Biochemist: The target is a toxin from Caedibacter taeniospiralis: MKFKYSEEKNSWLLEQRGIGFAEMITEIEKGNIIDIVMHTNQTRYPHQRVMRILCLGTVYCVPYVKETEDVFFLKTLYPSRKATKEYLRQLKEE

The starting nanobody, numbered sequentially along its chain, is: QVQLVESGGGSVQAGGSLRLSCAASGNLDEDTNVGWFRQAPGKEREGVAALNRILNLPYYADSVKGRFTVSLDNAKNTVYLQMNSLKPEDTALYYCAAFVRSYPIGSMNPKYVDYWGQGTQVTVSA

Backbone model:
């Protein structure tokens, strides 16, 4: 299993959002994938899927494309307030 | 609705191997996480292995890591657990599980399992 990404995009994410793909890959390896969903904009991003990853109490969306059976290219990452609230609500119902 | 049916349990001596199968009735969506749990007498049900089906990325409890392998056959809609180097402490009722709720798969918390199988007994004698 190999994760790839744009170094330019990673630098932008670290600078603008304080978090990059290395942190996401770490959480994936720990098993903090909450689910994988289809990208909401299938017209612009046909067949693109989004990993939703729990990191430090926030759910991040990580759109990706599958290059091979073993290679996944991570496109970007962004926090999801909606997904975070849904996850936290689920914990409270316990 | 999904029904899960386990098979392959039995009795073996320590050091032996067993392969459990879990057939799902209906289709599991690609994004459904699947796993195996076990419950020994007098203990709580615990996670053994889980698989993110889309990445084909397995997660294991520390106690079974290196000995057990979870795998998937999408054509047969079947999840397997290959159990090698079995120990008496592996004796338990083993359950197949499916998760449809958003939940960190590596935590393997039984409260978030949405579908359980009936269980198949594994007994490992010294």
């Amino acid at each position: 299993m190999k994760f790839k990404y744009s170094e330019e995009k990673n630098s932008w994410l670290l600078e603008q959002r304080g978090i990059g793909f290395a942190e996401m890959i770490t959480e994936i390896e720990k098993g903090n994938i909450i689910d994988i969903v289809m990208h909401t904009n299938q017209t612009r991003y046909p067949h693109q899927r989004v990993m939703r990853i729990l990191c430090l109490g926030t759910v991040y969306c990580v759109p990706y494309v599958k290059e091979t059976e073993d290679v996944f290219f991570l496109k970007t990452l962004y926090p999801s307030r909606k997904a975070t609230k849904e996850y936290l609500r689920q914990l409270k119902e316990e | 609705q999904v029904q899960l049916v386990e098979s392959g349990g039995g009795s073996v001596q320590a050091g032996g191997s067993l392969r459990l199968s879990c057939a799902a009735s209906g289709n599991l969506d690609e994004d459904t996480n699947v796993g195996w749990f076990r419950q020994a007498p007098g203990k709580e049900r615990e996670g053994v292995a889980a698989l993110n089906r889309i990445l084909n990325l397995p997660y294991y409890a520390d106690s079974v890591k290196g000995r057990f392998t979870v795998s998937l056959d999408n054509a047969k809609n079947t999840v397997y657990l290959q159990m090698n180097s079995l120990k008496p402490e592996d004796t338990a009722l083993y359950y197949c599980a499916a998760f449809v709720r958003s939940y960190p798969i590596g935590s393997m918390n039984p409260k978030y399992v949405d579908y359980w199988g009936q269980g198949t007994q594994v007994t490992v004698s010294a």

Structural biologist: All structures and effects here come from comparing computed models, and none is measured.

Biochemist: What does S102L do in the nanobody's CDR3?

Structural biologist: It is predicted to be deleterious. Serine packs against target D35 and hydrogen-bonds to it, whereas leucine has no hydroxyl and rests on target I34 instead. Binder Y103 and Y112 also lose hydrogen bonds, to target I34 and E94 respectively. A small polar side chain seems to suit the aspartate better.

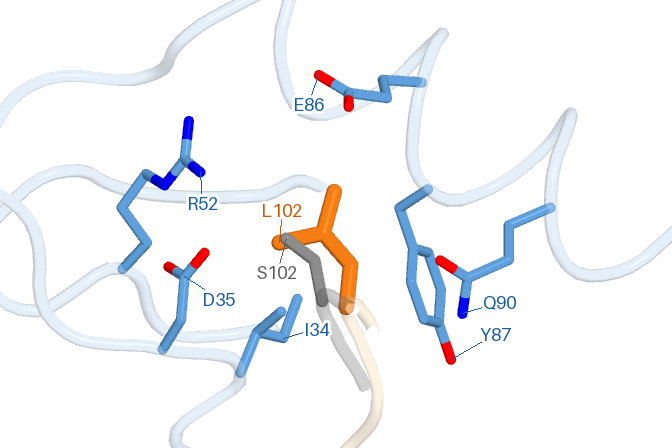
S102L near target I34, D35 and Q90, with the old side chain gray, the new one orange and target residues blue. Dashes in these pictures mark polar contacts in a single prediction; the text goes by what most predictions agree on, which may be fewer bonds.

Biochemist: What about N52D/Y103R/P104R?

Structural biologist: That set is predicted to be strongly deleterious, with no reliable pose. In the baseline, N52 in CDR2 grazes target I33 and I36, Y103 pairs its backbone with target I34, and P104 packs against target I34 and Y87. Losing the rigid proline could unsettle CDR3, but the substitutions' effects cannot be separated.

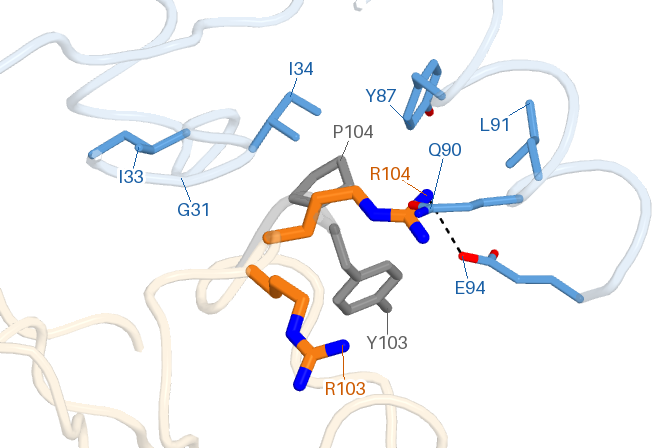
Y103R and P104R near target I34, Y87, Q90 and E94.

Biochemist: And R101Y alone?

Structural biologist: It too is predicted to be strongly deleterious, leaving the placement uncertain. This CDR3 arginine only brushes target I34, so its contacts don't explain the effect. Its charge or its influence on loop shape may matter.

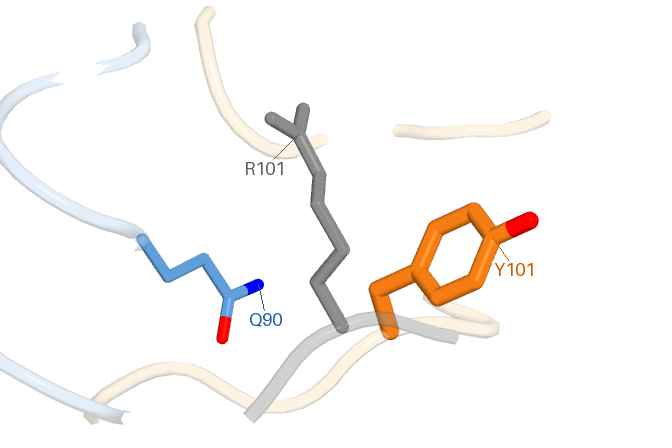
R101Y near target Q90.

Biochemist: How does L55R/Y103W fare?

Structural biologist: The pair is predicted to be highly deleterious, and no convincing complex forms. L55 in CDR2 lies against target I36 and F72, a greasy surface that would poorly accommodate a charge. That is a plausible cause, though the bulkier tryptophan in CDR3 could contribute.

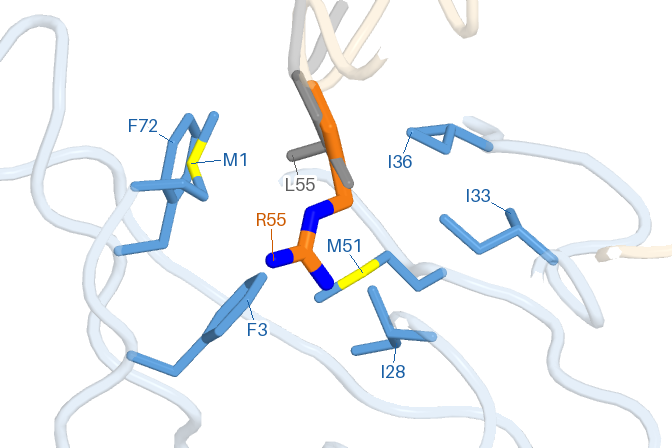
L55R, laid onto the earlier design's pose, near target I33, I36, M51 and F72.

Biochemist: What happens with D31V/K111T?

Structural biologist: This step is predicted to be deleterious. Both positions are peripheral: in CDR1, valine gives up D31's faint contact with target I36, while in CDR3, threonine skims target E94 as lysine did. Elsewhere, binder E30 loses its salt bridge to target R49, and I105 its backbone bond to target I33. New packing on target N32 and L91 apparently doesn't compensate.

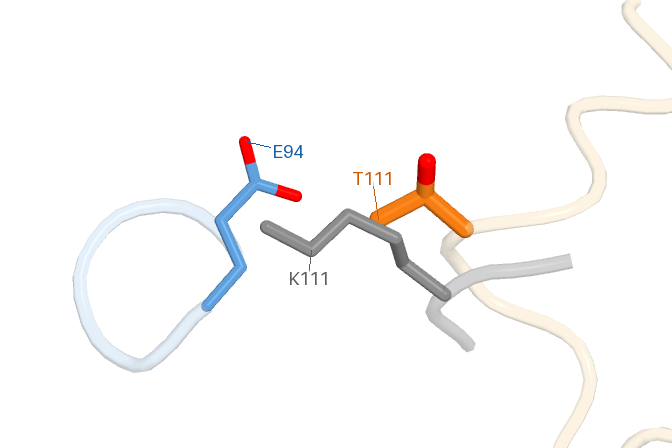
K111T near target E94.

Biochemist: And Y59L/Y103M/G106L?

Structural biologist: The prediction is strongly deleterious, without a trustworthy pose. Y59 in CDR2 normally hydrogen-bonds to the backbone of target I28 and packs on target K30 and G31, while G106 in CDR3 pairs backbones with that same G31. Leucines remove the hydroxyl and may crowd this close approach, though methionine's share is unknown.

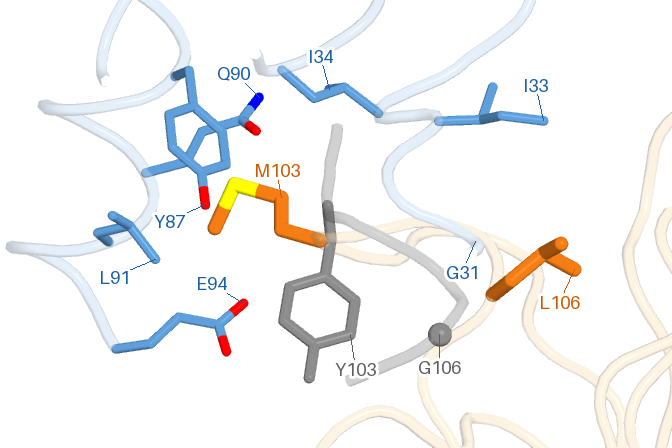
Y103M and G106L near target G31, I34 and Y87.

Biochemist: What does I54D/G106K do?

Structural biologist: It is predicted to be severely deleterious, again with no dependable pose. I54 in CDR2 packs against target I36 and R49. Aspartate puts a charge beside that isoleucine, and lysine adds a long chain where the binder's glycine meets the target's backbone. Either could be responsible.

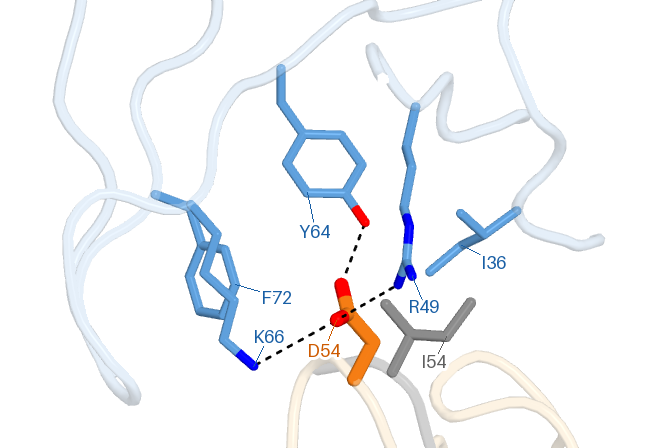
I54D near target I36 and R49.

Biochemist: How about D31S/L55F?

Structural biologist: This pair is predicted to be beneficial and becomes the baseline. S31 makes no lasting target contact. Where leucine reached target I36 and F72, phenylalanine also reaches M1, F3, I33, M51 and Y64. Filling that hydrophobic pocket probably outweighs the loss of hydrogen bonds from CDR3 to target I33 and E94, although this step doesn't isolate the ring's effect.

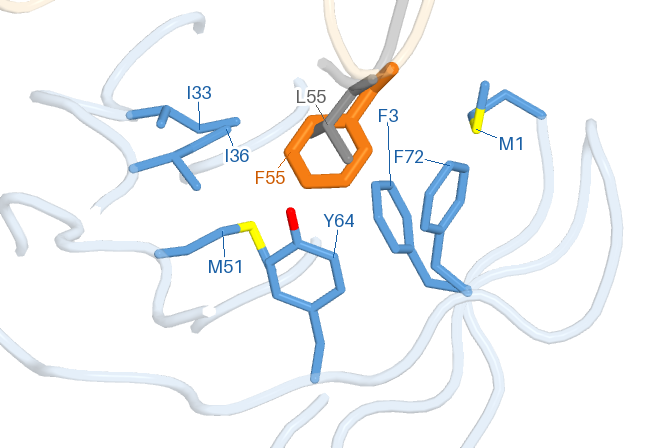
L55F among target M1, F3, I33, I36, M51, Y64 and F72.

Biochemist: From there, what about Y59D/I105V?

Structural biologist: That is predicted to be strongly deleterious, and the binder finds no clear placement. Aspartate lacks the ring and reach with which Y59 meets the target's I28 to G31 stretch. Valine could in principle keep I105's backbone bond to target G31, so I suspect the aspartate more, without proof.

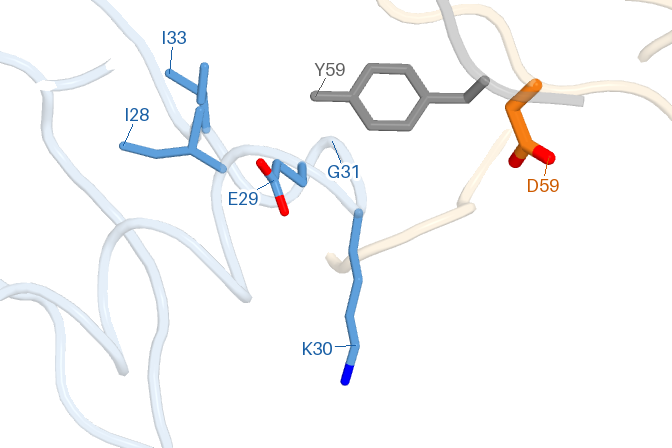
Y59D near target I28, E29, K30 and G31.

Biochemist: And F55V?

Structural biologist: It is predicted to be deleterious. Valine keeps only target I36 and F72 from the pocket, and binder Y112 loses its packing on target L91. As a lone substitution, this supports the idea that position 55 needs size as well as hydrophobicity.

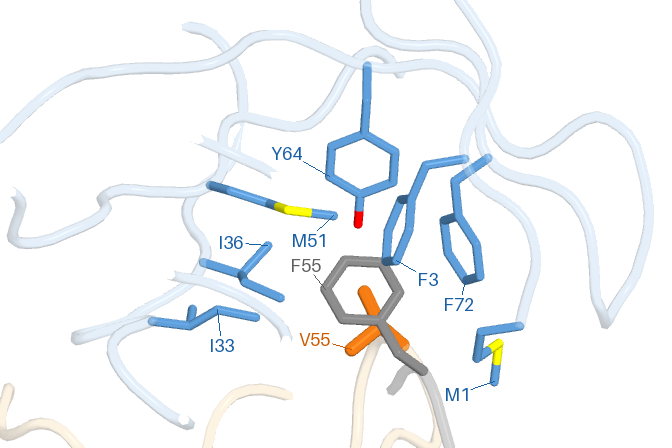
F55V near target F3, I36, M51, Y64 and F72.

Biochemist: What does Y103R do by itself?

Structural biologist: It is predicted to be strongly beneficial and joins the baseline. Arginine keeps the backbone bond to target I34, and adds a hydrogen bond to target Q90, packing on L91 and a salt bridge with E94. Binder S102 gives up its backbone bond to target Q90. A long chain with a positive tip seems well matched to this end of the target's helix. Its earlier failure may therefore reflect N52D or P104R, though the baseline also differed.

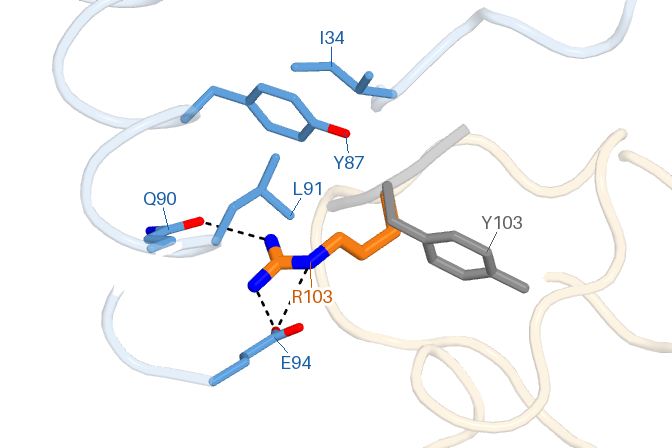
Y103R near target I34, Q90, L91 and E94.

Biochemist: Then R103V/G106R?

Structural biologist: The combination is predicted to be highly deleterious. V103 packs on target Y87 and Q90 but loses the salt bridge and hydrogen bonds arginine made. R106 keeps the backbone bond to target G31 and adds contacts with K30 and N32. Meanwhile binder S102 leaves target D35, and binder R101 trades target E94 for D35 and E86, approaching the like charge of target R52. The new contacts apparently cannot replace the old network.

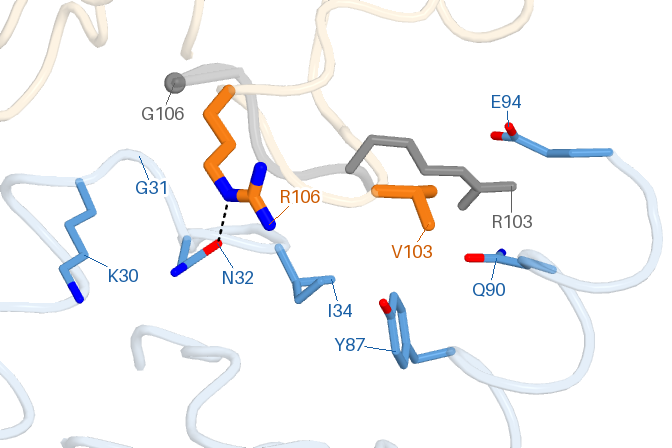
R103V and G106R near target K30, G31, N32, Y87, Q90 and E94.

Biochemist: What comes of L57Y/G106A/Y112V?

Structural biologist: A strongly deleterious effect is predicted. Y57 in CDR2 touches target M1 as leucine did, and A106 adds packing on target G31. In CDR3, V112 loses tyrosine's contact with target L91, R101 its salt bridge to target E94, and S102 its packing on target D35. Those losses may outweigh the gains around target G31 and I33, but no single substitution can be blamed.

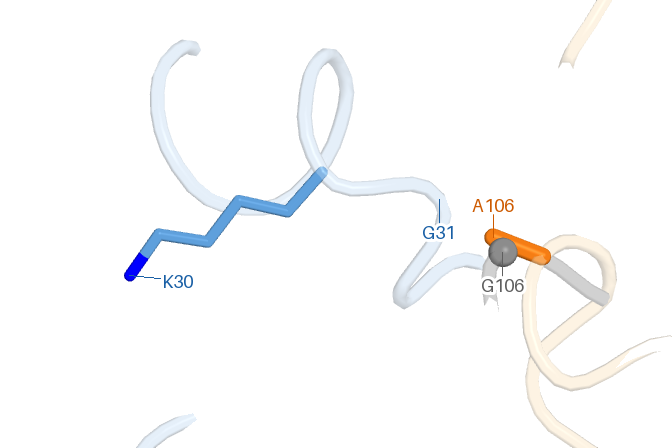
G106A near target K30 and G31.

Biochemist: And N52D/Y59F/S102T?

Structural biologist: These are predicted to be strongly deleterious together. D52 grazes target I33 much as asparagine did. F59 keeps the ring packing but cannot hydrogen-bond to target I28, and T102 stays against target D35 without serine's hydrogen bond. Binder R101 also loses target E94, and R103 loses target L91. Similar shapes seem insufficient when the polar contacts go.

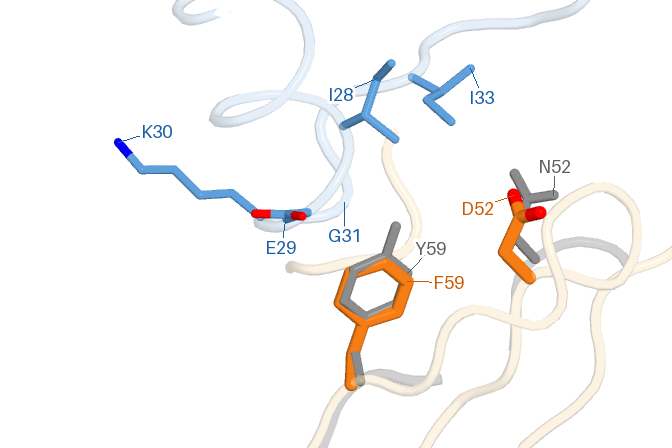
Y59F and N52D near target I28, K30, G31 and I33.

Biochemist: What about F55I/R103H/P104L?

Structural biologist: The set is predicted to be severely deleterious, with no credible pose. Isoleucine is smaller than the ring filling the pocket, histidine lacks arginine's reach and dependable charge for target E94, and leucine replaces the proline resting on target N32, I34 and Y87. Any of these might contribute.

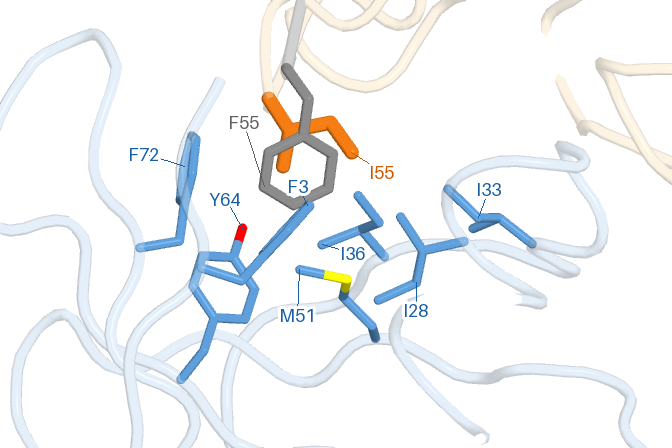
F55I near target F3, I33, I36, M51, Y64 and F72.

Biochemist: How does D29S/N52Q/I54A compare?

Structural biologist: It is predicted to be beneficial and is carried forward. Position 29 in CDR1 has no stable target contact before or after. Q52 lightly touches target I36 as well as I33, while A54 only skims target I36 and F72, giving up isoleucine's packing. The contacts don't explain the gain, but a large side chain at 54 appears dispensable.

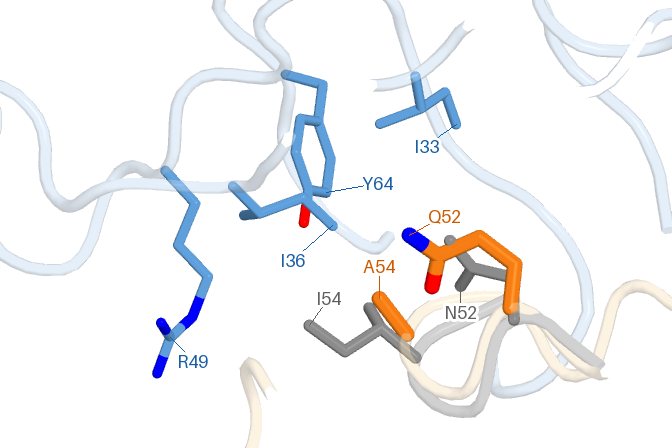
I54A and N52Q near target I33, I36 and R49.

Biochemist: And G106A alone?

Structural biologist: It is predicted to be deleterious. Alanine keeps the backbone bond and packs on target G31. Binder Q52, I105 and Y112 gain contacts too, while P104 loses its packing on target N32. The contacts give no clear reason for the decline, but the loop may need glycine's conformational freedom, consistent with every replacement there faring poorly.

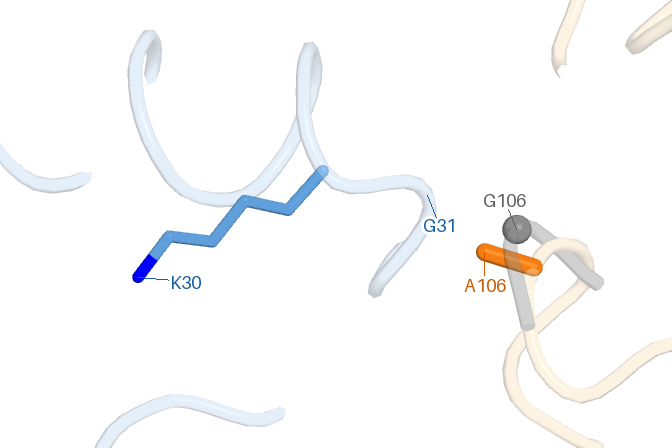
G106A beside target K30 and G31.

Biochemist: Which design is best overall?

Structural biologist: The one carrying D29S/D31S/N52Q/I54A/L55F/Y103R, which has a confidently modelled interface and is predicted to be far better than the start.

Its sequence is: QVQLVESGGGSVQAGGSLRLSCAASGNLSESTNVGWFRQAPGKEREGVAALQRAFNLPYYADSVKGRFTVSLDNAKNTVYLQMNSLKPEDTALYYCAAFVRSRPIGSMNPKYVDYWGQGTQVTVSA

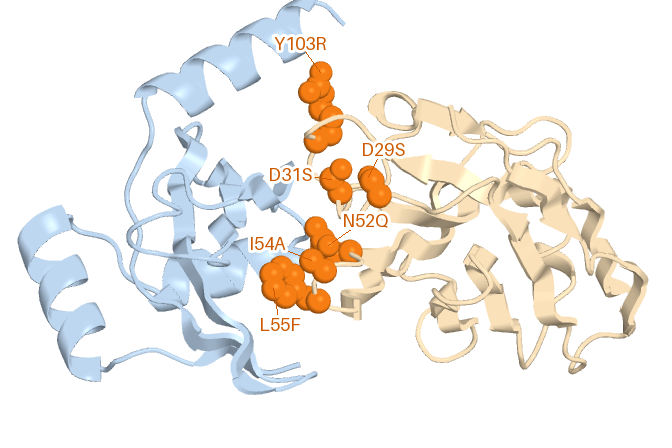
The final complex, with the target pale blue, the binder pale orange and side chains that differ from the start as orange spheres.

Biochemist: So what does this target want from a binder?

Structural biologist: The predictions favor a large hydrophobic ring at binder position 55, filling the pocket around target F3, I36, M51, Y64 and F72, and arginine at 103, reaching target Q90, L91 and E94. They favor keeping R101 for target E94, a small hydroxyl at 102 for target D35, and tyrosine at 59 for the backbone of target I28. Binder E30 supplies a salt bridge to target R49, while P104, I105 and G106 hold CDR3 against the target's G31 loop and Y87.

They disfavor shrinking 55, putting leucine at 102 or tyrosine at 101, and adding a side chain at 106. Charging 55, replacing P104 and removing the hydroxyl at 59 also look risky, though those appear only in combinations.